# Mutating a nanobody against an Actinomycetes carrier domain

The target, from an Actinomycetes carrier domain-containing protein: MSHDFPAVEELNHLPEHERRELIEDLVVEEFKSALFMTDREEFALDVGFFDLGLTSLRLSEVKLSLERKLGREISTAALFGHPTAGQLIDHLCA

The starting nanobody: QVQLVESGGGLVQAGGSLRLSCAASGFTFRLSVIWWYRQAPGKEREWVAAISLLRGRIWYADSVKGRFTISRDNAKNTVYLQMNSLKPEDTAVYYCNVYLLRTINGQPRYWGQGTQVTVSA

This is the structural model for those sequences.
Amino acid sequence: MSHDFPAVEELNHLPEHERRELIEDLVVEEFKSALFMTDREEFALDVGFFDLGLTSLRLSEVKLSLERKLGREISTAALFGHPTAGQLIDHLCA
Amino acid sequence: QVQLVESGGGLVQAGGSLRLSCAASGFTFRLSVIWWYRQAPGKEREWVAAISLLRGRIWYADSVKGRFTISRDNAKNTVYLQMNSLKPEDTAVYYCNVYLLRTINGQPRYWGQGTQVTVSA
Repeated sequence: MSHDFPAVEELNHLPEHERRELIEDLVVEEFKSALFMTDREEFALDVGFFDLGLTSLRLSEVKLSLERKLGREISTAALFGHPTAGQLIDHLCA
Repeated sequence: QVQLVESGGGLVQAGGSLRLSCAASGFTFRLSVIWWYRQAPGKEREWVAAISLLRGRIWYADSVKGRFTISRDNAKNTVYLQMNSLKPEDTAVYYCNVYLLRTINGQPRYWGQGTQVTVSA
């Protein structure tokens, strides 16, 4: 658990569907930010991170930011094994 | 600069109503989740209500369901907590808190200063 991020405790009190929606919003906005997308642009959940133009450096930055927000470690293997936002969200909600 | 300013607290008799406001600035309002917390003397801070401004989803703690209503005014970047049927156990300092979907200055979470609510028997 990140010391800067008590939202993990609040997430545990939400129904599963609503917890997933919040995790999805967190993941999508982190990737859009890393890709310099506006908040109004649609984000493809089923396209590979590198196919969207994300660099390895940017992916590492997203990893660290998500770890802080979710209060859990996200291994490099989890990111490369789930190389779309949709797959990553499924993993984080499993 | 991210800022949250609570207002609307005060003294009210049991059974009465108050409306709290959380005025926000310094971030993209719709890319946030606003939480209302409260802390009574000698107790741990607890959440009471939340709204996702991106999705319009609203959550309430069991202790306030049916009595408190959270709402928003996007034109004013303000979230409200309408508190009805107030009980002495609702006495607390009420805080709003924002959780940013896009982090600012490395900090995803910011707190307001709090507003006192006192419910007399």

The site is largely helical and acidic, with the target's E10, E18, E21, D25 and E29 lying alongside leucines and a basic pair, R68 and K69. Loops near F5 and D39 complete it. Numbering is sequential along each chain, with no antibody scheme applied.

All structures and binding outcomes here come from computation, and none from experiment. Each mutant is built on and compared with the current lead, initially the starting nanobody.

## P108->D

P108->D ranks far worse. This CDR3 proline rests against the target's F5 and K69, and the mutant has no reliable docking arrangement. Aspartate might seem a match for lysine, but it probably sacrifices a nonpolar contact and the loop's stiffness.

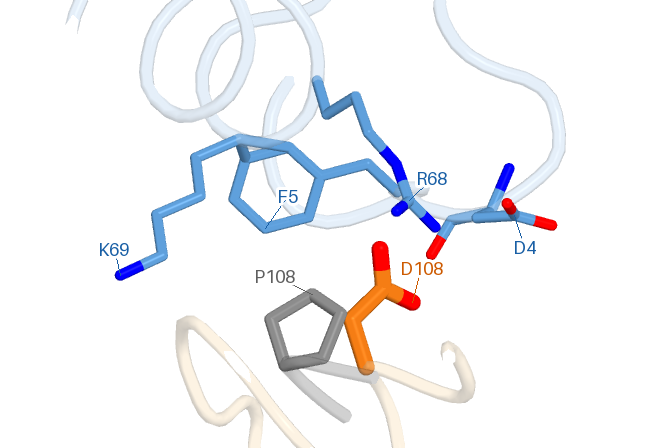
P108->D overlaid on the earlier pose near target D4, F5, R68 and K69, with the old side chain gray, the new one orange and target residues blue. In every panel, a dashed line is a polar contact in that particular model; only those that persist from model to model count as bonds in the text.

## L100->Y + R102->T

This CDR3 pair is predicted to diminish binding sharply. L100 only grazes the target's K69, whereas R102 forms a salt bridge with target E29, touches S33 and hydrogen-bonds to the M37 backbone. Threonine lacks that reach and charge, but with two changes and no trustworthy pose, the cause stays open.

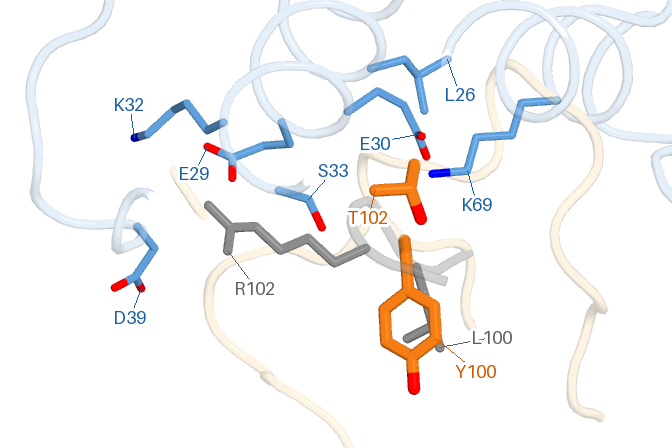
L100->Y + R102->T overlaid on the earlier pose, near target E29, S33 and K69.

## P108->G

Glycine at CDR3 position 108 ranks much worse, and the model cannot place the mutant with confidence. It adds no charge, so the loss of proline itself, with its rigid ring against target F5 and K69, plausibly explains both this result and the aspartate one.

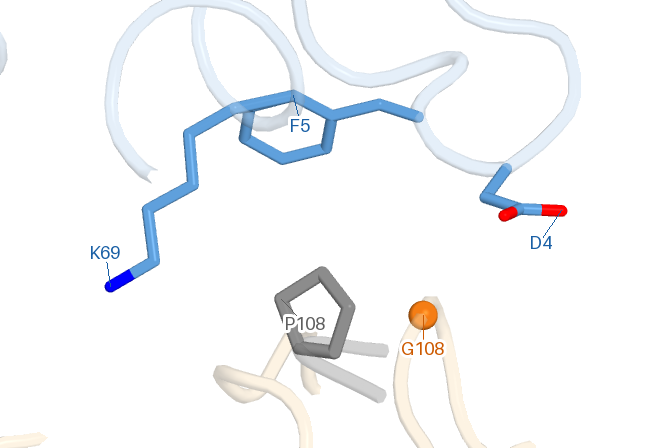
P108->G overlaid on the earlier pose, beside target D4, F5 and K69.

## W35->R

With W35->R, predicted binding drops steeply and the docking becomes uncertain. The CDR1 tryptophan lies against the target's E10. Arginine could in principle pair with that glutamate, so the result suggests that the broad ring matters more here than an opposite charge.

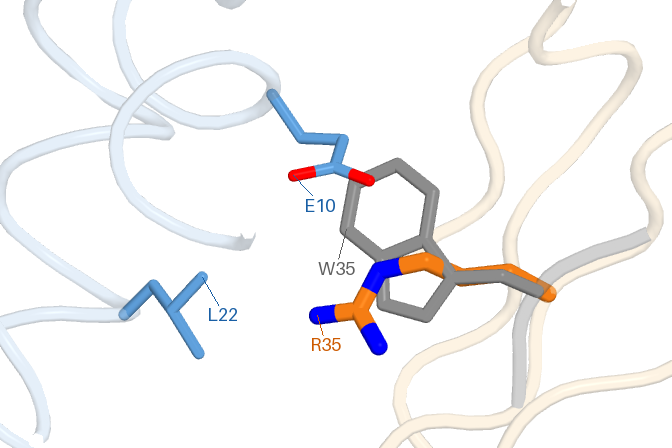
W35->R overlaid on the earlier pose, with target E10 and L22.

## R55->Q

R55->Q ranks far below the current lead, with no dependable pose. In CDR2, R55 leans on target E21 and D25 and makes salt bridges with E24 and D25. Glutamine is polar but neutral, and this acidic patch likely needs the positive charge.

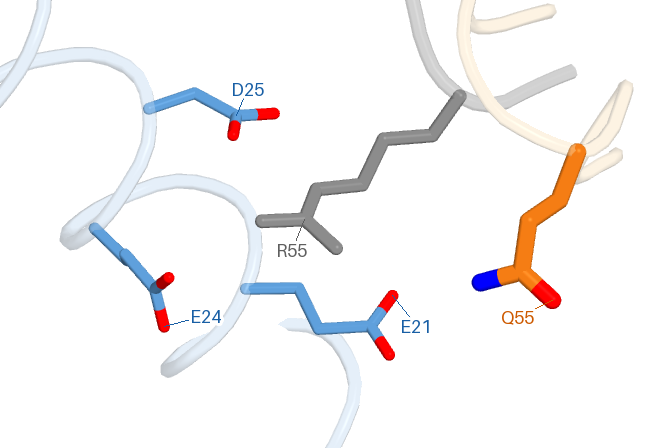
R55->Q overlaid on the earlier pose, facing target E21, E24 and D25.

## L100->I + L101->Y

These CDR3 mutations rank much worse together, leaving the binding geometry unresolved. L100 is at the fringe, but L101 nestles against target D25, L26 and E29 while its backbone hydrogen-bonds to K69. Tyrosine may be too bulky there, though the isoleucine could also contribute.

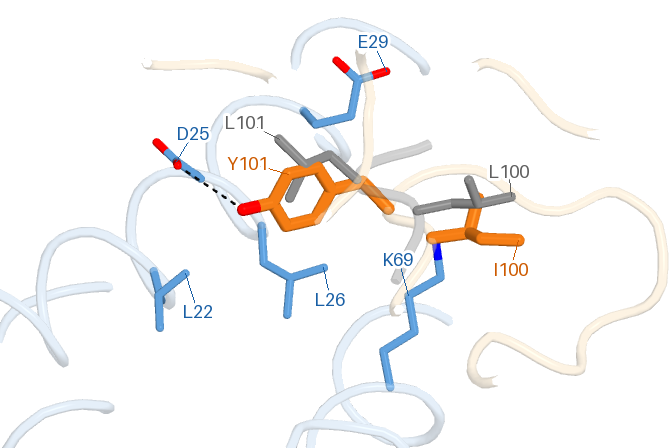
L100->I + L101->Y, with target D25, L26, E29 and K69.

## L31->K + R55->H

The model predicts a large loss of binding for this pair and finds no convincing pose. L31 in CDR1 touches target E29 and D39, which look like partners for a lysine. However, a mostly neutral histidine would probably give up R55's salt bridges in CDR2, so the lysine cannot be judged separately.

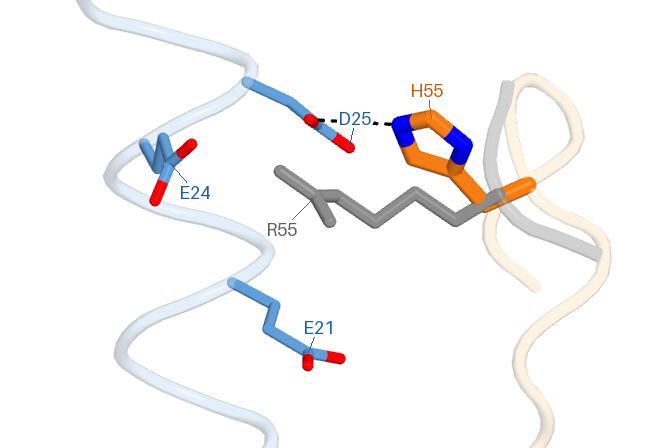
R55->H from this pair, beside target E21, E24 and D25.

## W35->H + R102->K

Although both swaps look conservative, the mutant ranks far worse and cannot be docked reliably. Histidine offers target E10 a smaller ring in CDR1. In CDR3, lysine keeps the charge facing target E29 but lacks arginine's forked tip, which may help it also reach the M37 backbone. Either change could be responsible.

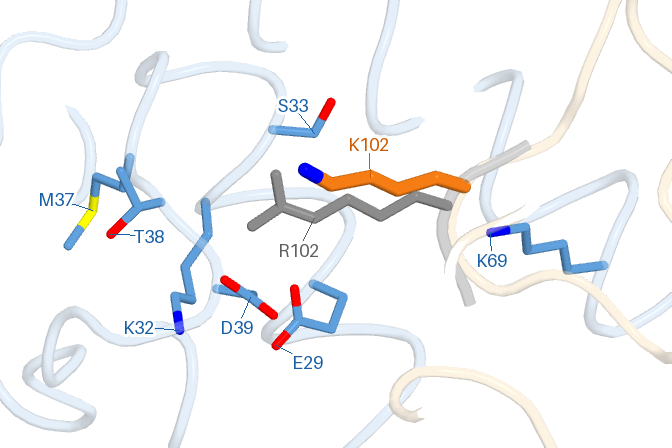
R102->K from this pair, overlaid on the earlier pose near target E29, S33 and M37.

## Y99->D

Y99->D is predicted to diminish binding greatly. The CDR3 tyrosine contacts target A7, L26 and K69 and hydrogen-bonds to the K69 backbone. No credible pose emerges for aspartate, whose short, charged side chain presumably suits this partly nonpolar spot poorly.

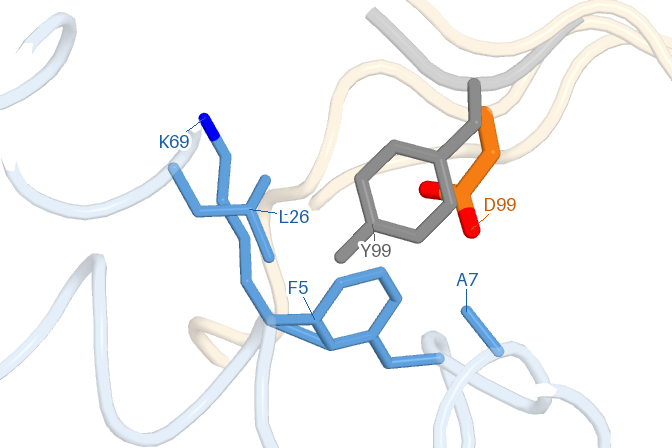
Y99->D overlaid on the earlier pose, among target F5, A7, L26 and K69.

## Y99->W

Y99->W is predicted to boost binding greatly and becomes the current lead. Tryptophan gives up tyrosine's contacts with target A7 and K69, keeps L26, and reaches V8, E10, L11 and L22. Covering more hydrophobic surface is a likely benefit.

Elsewhere, the binder's R57 gains a salt bridge with target E18, and its T103 backbone gains a hydrogen bond to E30. In CDR1, R30 and L31 lose some of their contacts.

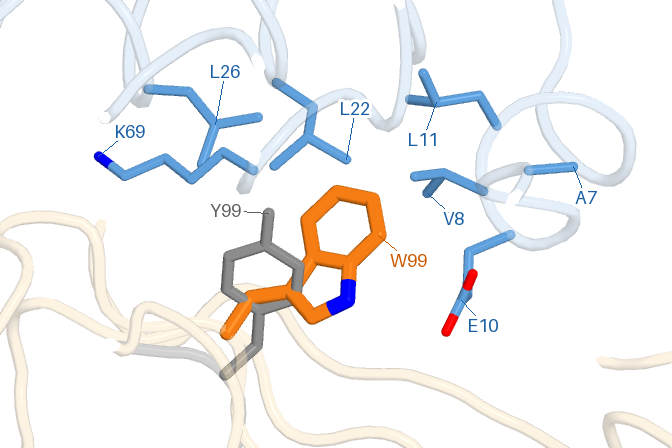
Y99->W, with target A7, V8, E10, L11, L22, L26 and K69.

## G106->R + P108->A

This CDR3 combination ranks far worse than the W99 lead, and its placement is uncertain. G106 hydrogen-bonds through its backbone to target R68, while P108 now rests on R68 and K69. Arginine brings positive charge toward a basic patch and alanine removes the proline ring, so both are suspects.

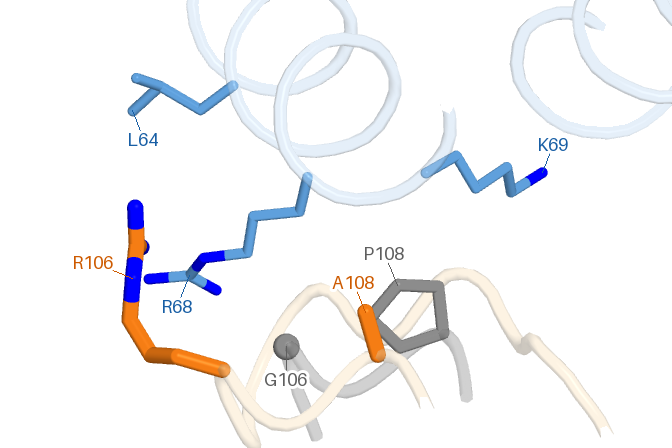
G106->R + P108->A overlaid on the earlier pose, near target L64, R68 and K69.

## W99->V + R109->F

The double mutant ranks better and takes over as the current lead. In CDR3, valine trades tryptophan's broad contacts for one with target F5. R109, which by now only skims the target, becomes a phenylalanine lying against H3, D4, F5 and R68.

The framework's Y37 loses its hydrogen bond to target E10 but gains one to the A7 backbone, plus contact with P6. The pair seems to favor a grip on the target's N-terminal stretch, though neither mutation can be credited alone.

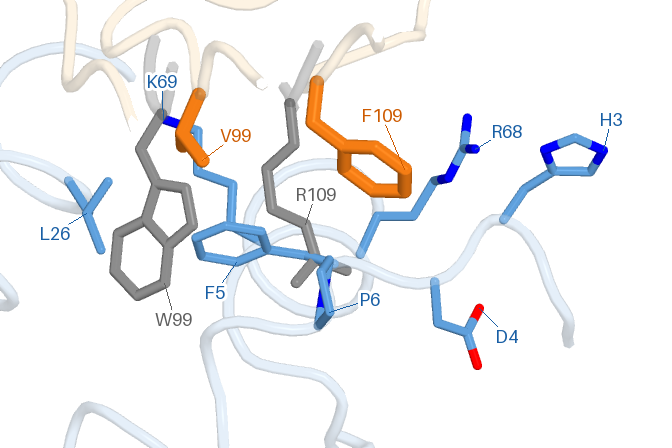
W99->V + R109->F, with target H3, D4, F5, L26 and R68.

## T103->V

T103->V ranks much worse. In CDR3, T103 hydrogen-bonds to target E30 and S65, whereas valine merely touches K69. The binder's Y37 and L100 also lose hydrogen bonds. Since the two side chains are nearly the same shape, the missing hydroxyl is the likely cause.

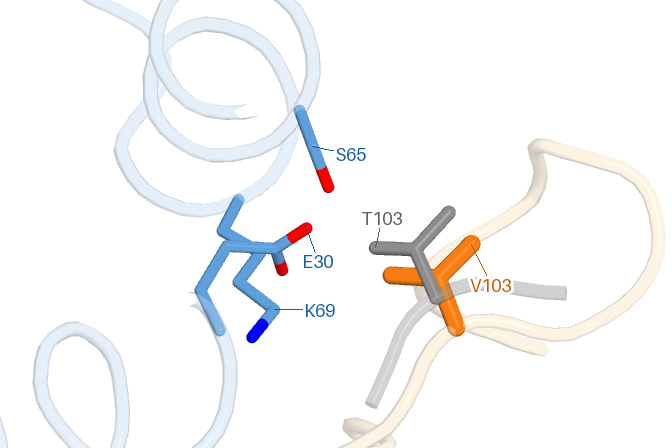
T103->V, near target E30, S65 and K69.

## R55->Y

Tyrosine at CDR2 position 55 is predicted to diminish binding substantially. It still touches target D25 but loses arginine's salt bridge there and its contact with E21. New contacts from the binder's L31, W35 and W59 do not compensate. As with glutamine, losing the charge appears costly.

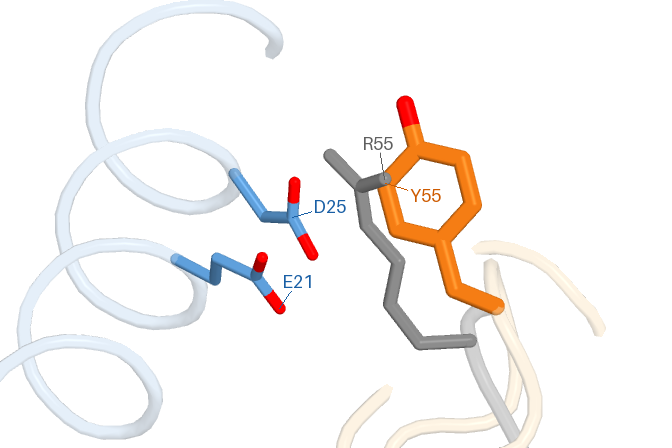
R55->Y, beside target E21 and D25.

## L54->H + R57->H

Two histidines in CDR2 rank far below the current lead. H54 replaces leucine's contact with target D25 with a hydrogen bond, while H57 swaps salt bridges with E18 and E21 for a hydrogen bond to E21. The binder's W35, V99 and T103 lose contacts too. Neutral hydrogen bonds may be poor substitutes for charge pairs, but the two effects are not separated.

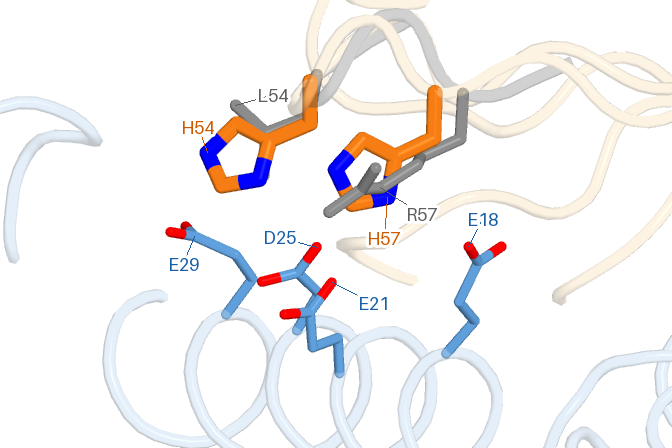
L54->H + R57->H, with target E18, E21, D25 and E29.

## R55->Y + V99->F

This mutant ranks far worse. Y55 in CDR2 again lacks the salt bridge with target D25, and F99 in CDR3 contacts L26 and K69 instead of F5. The binder's R57 also loses its bridge to target E18. R55->Y is heavily penalized alone, so little can be concluded about phenylalanine.

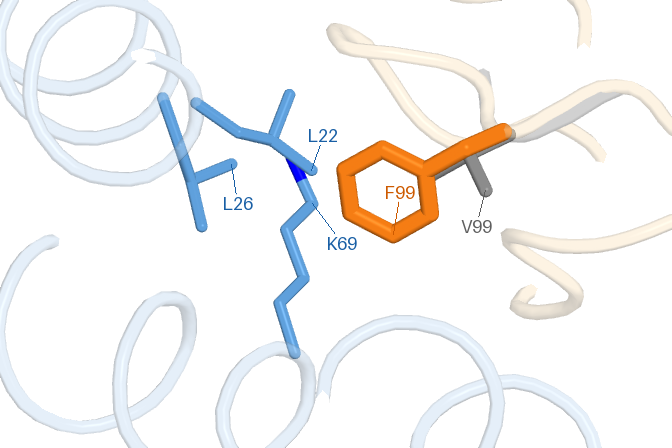
V99->F from this pair, with the old binder overlaid on the new pose near target L22, L26 and K69.

## The final design

The best design carries Y99->V + R109->F, reached by way of W99. It ranks far better than the start, and its interface is modelled with confidence.

Its sequence: QVQLVESGGGLVQAGGSLRLSCAASGFTFRLSVIWWYRQAPGKEREWVAAISLLRGRIWYADSVKGRFTISRDNAKNTVYLQMNSLKPEDTAVYYCNVVLLRTINGQPFYWGQGTQVTVSA

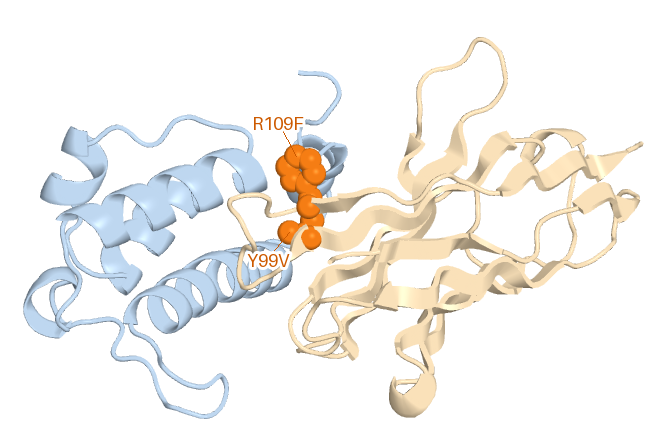
The final complex, with the target pale blue, the binder pale orange and the side chains that differ from the start as orange spheres.

## What this target wants

The predictions favor positive charge against the acidic helix: binder R55 facing target D25, R57 facing E18 and E21, and R102 facing E29. The evidence is clearest for R55, as the other two change only in pairs.

They also favor a hydrophobic residue at binder position 99, either tryptophan or valine accompanied by F109 against the target's N-terminus. The binder's W35 supplies a broad ring by target E10, T103 a hydroxyl for E30 and S65, and P108 a rigid ring by R68 and K69. Binder L101 sits against target L26, though its role is not isolated.

The changes to avoid, by these predictions, are neutralizing R55, removing T103's hydroxyl, replacing P108, and putting aspartate at 99 or arginine at 35. An opposite charge nearby on the target is not reason enough to give up a well-placed ring.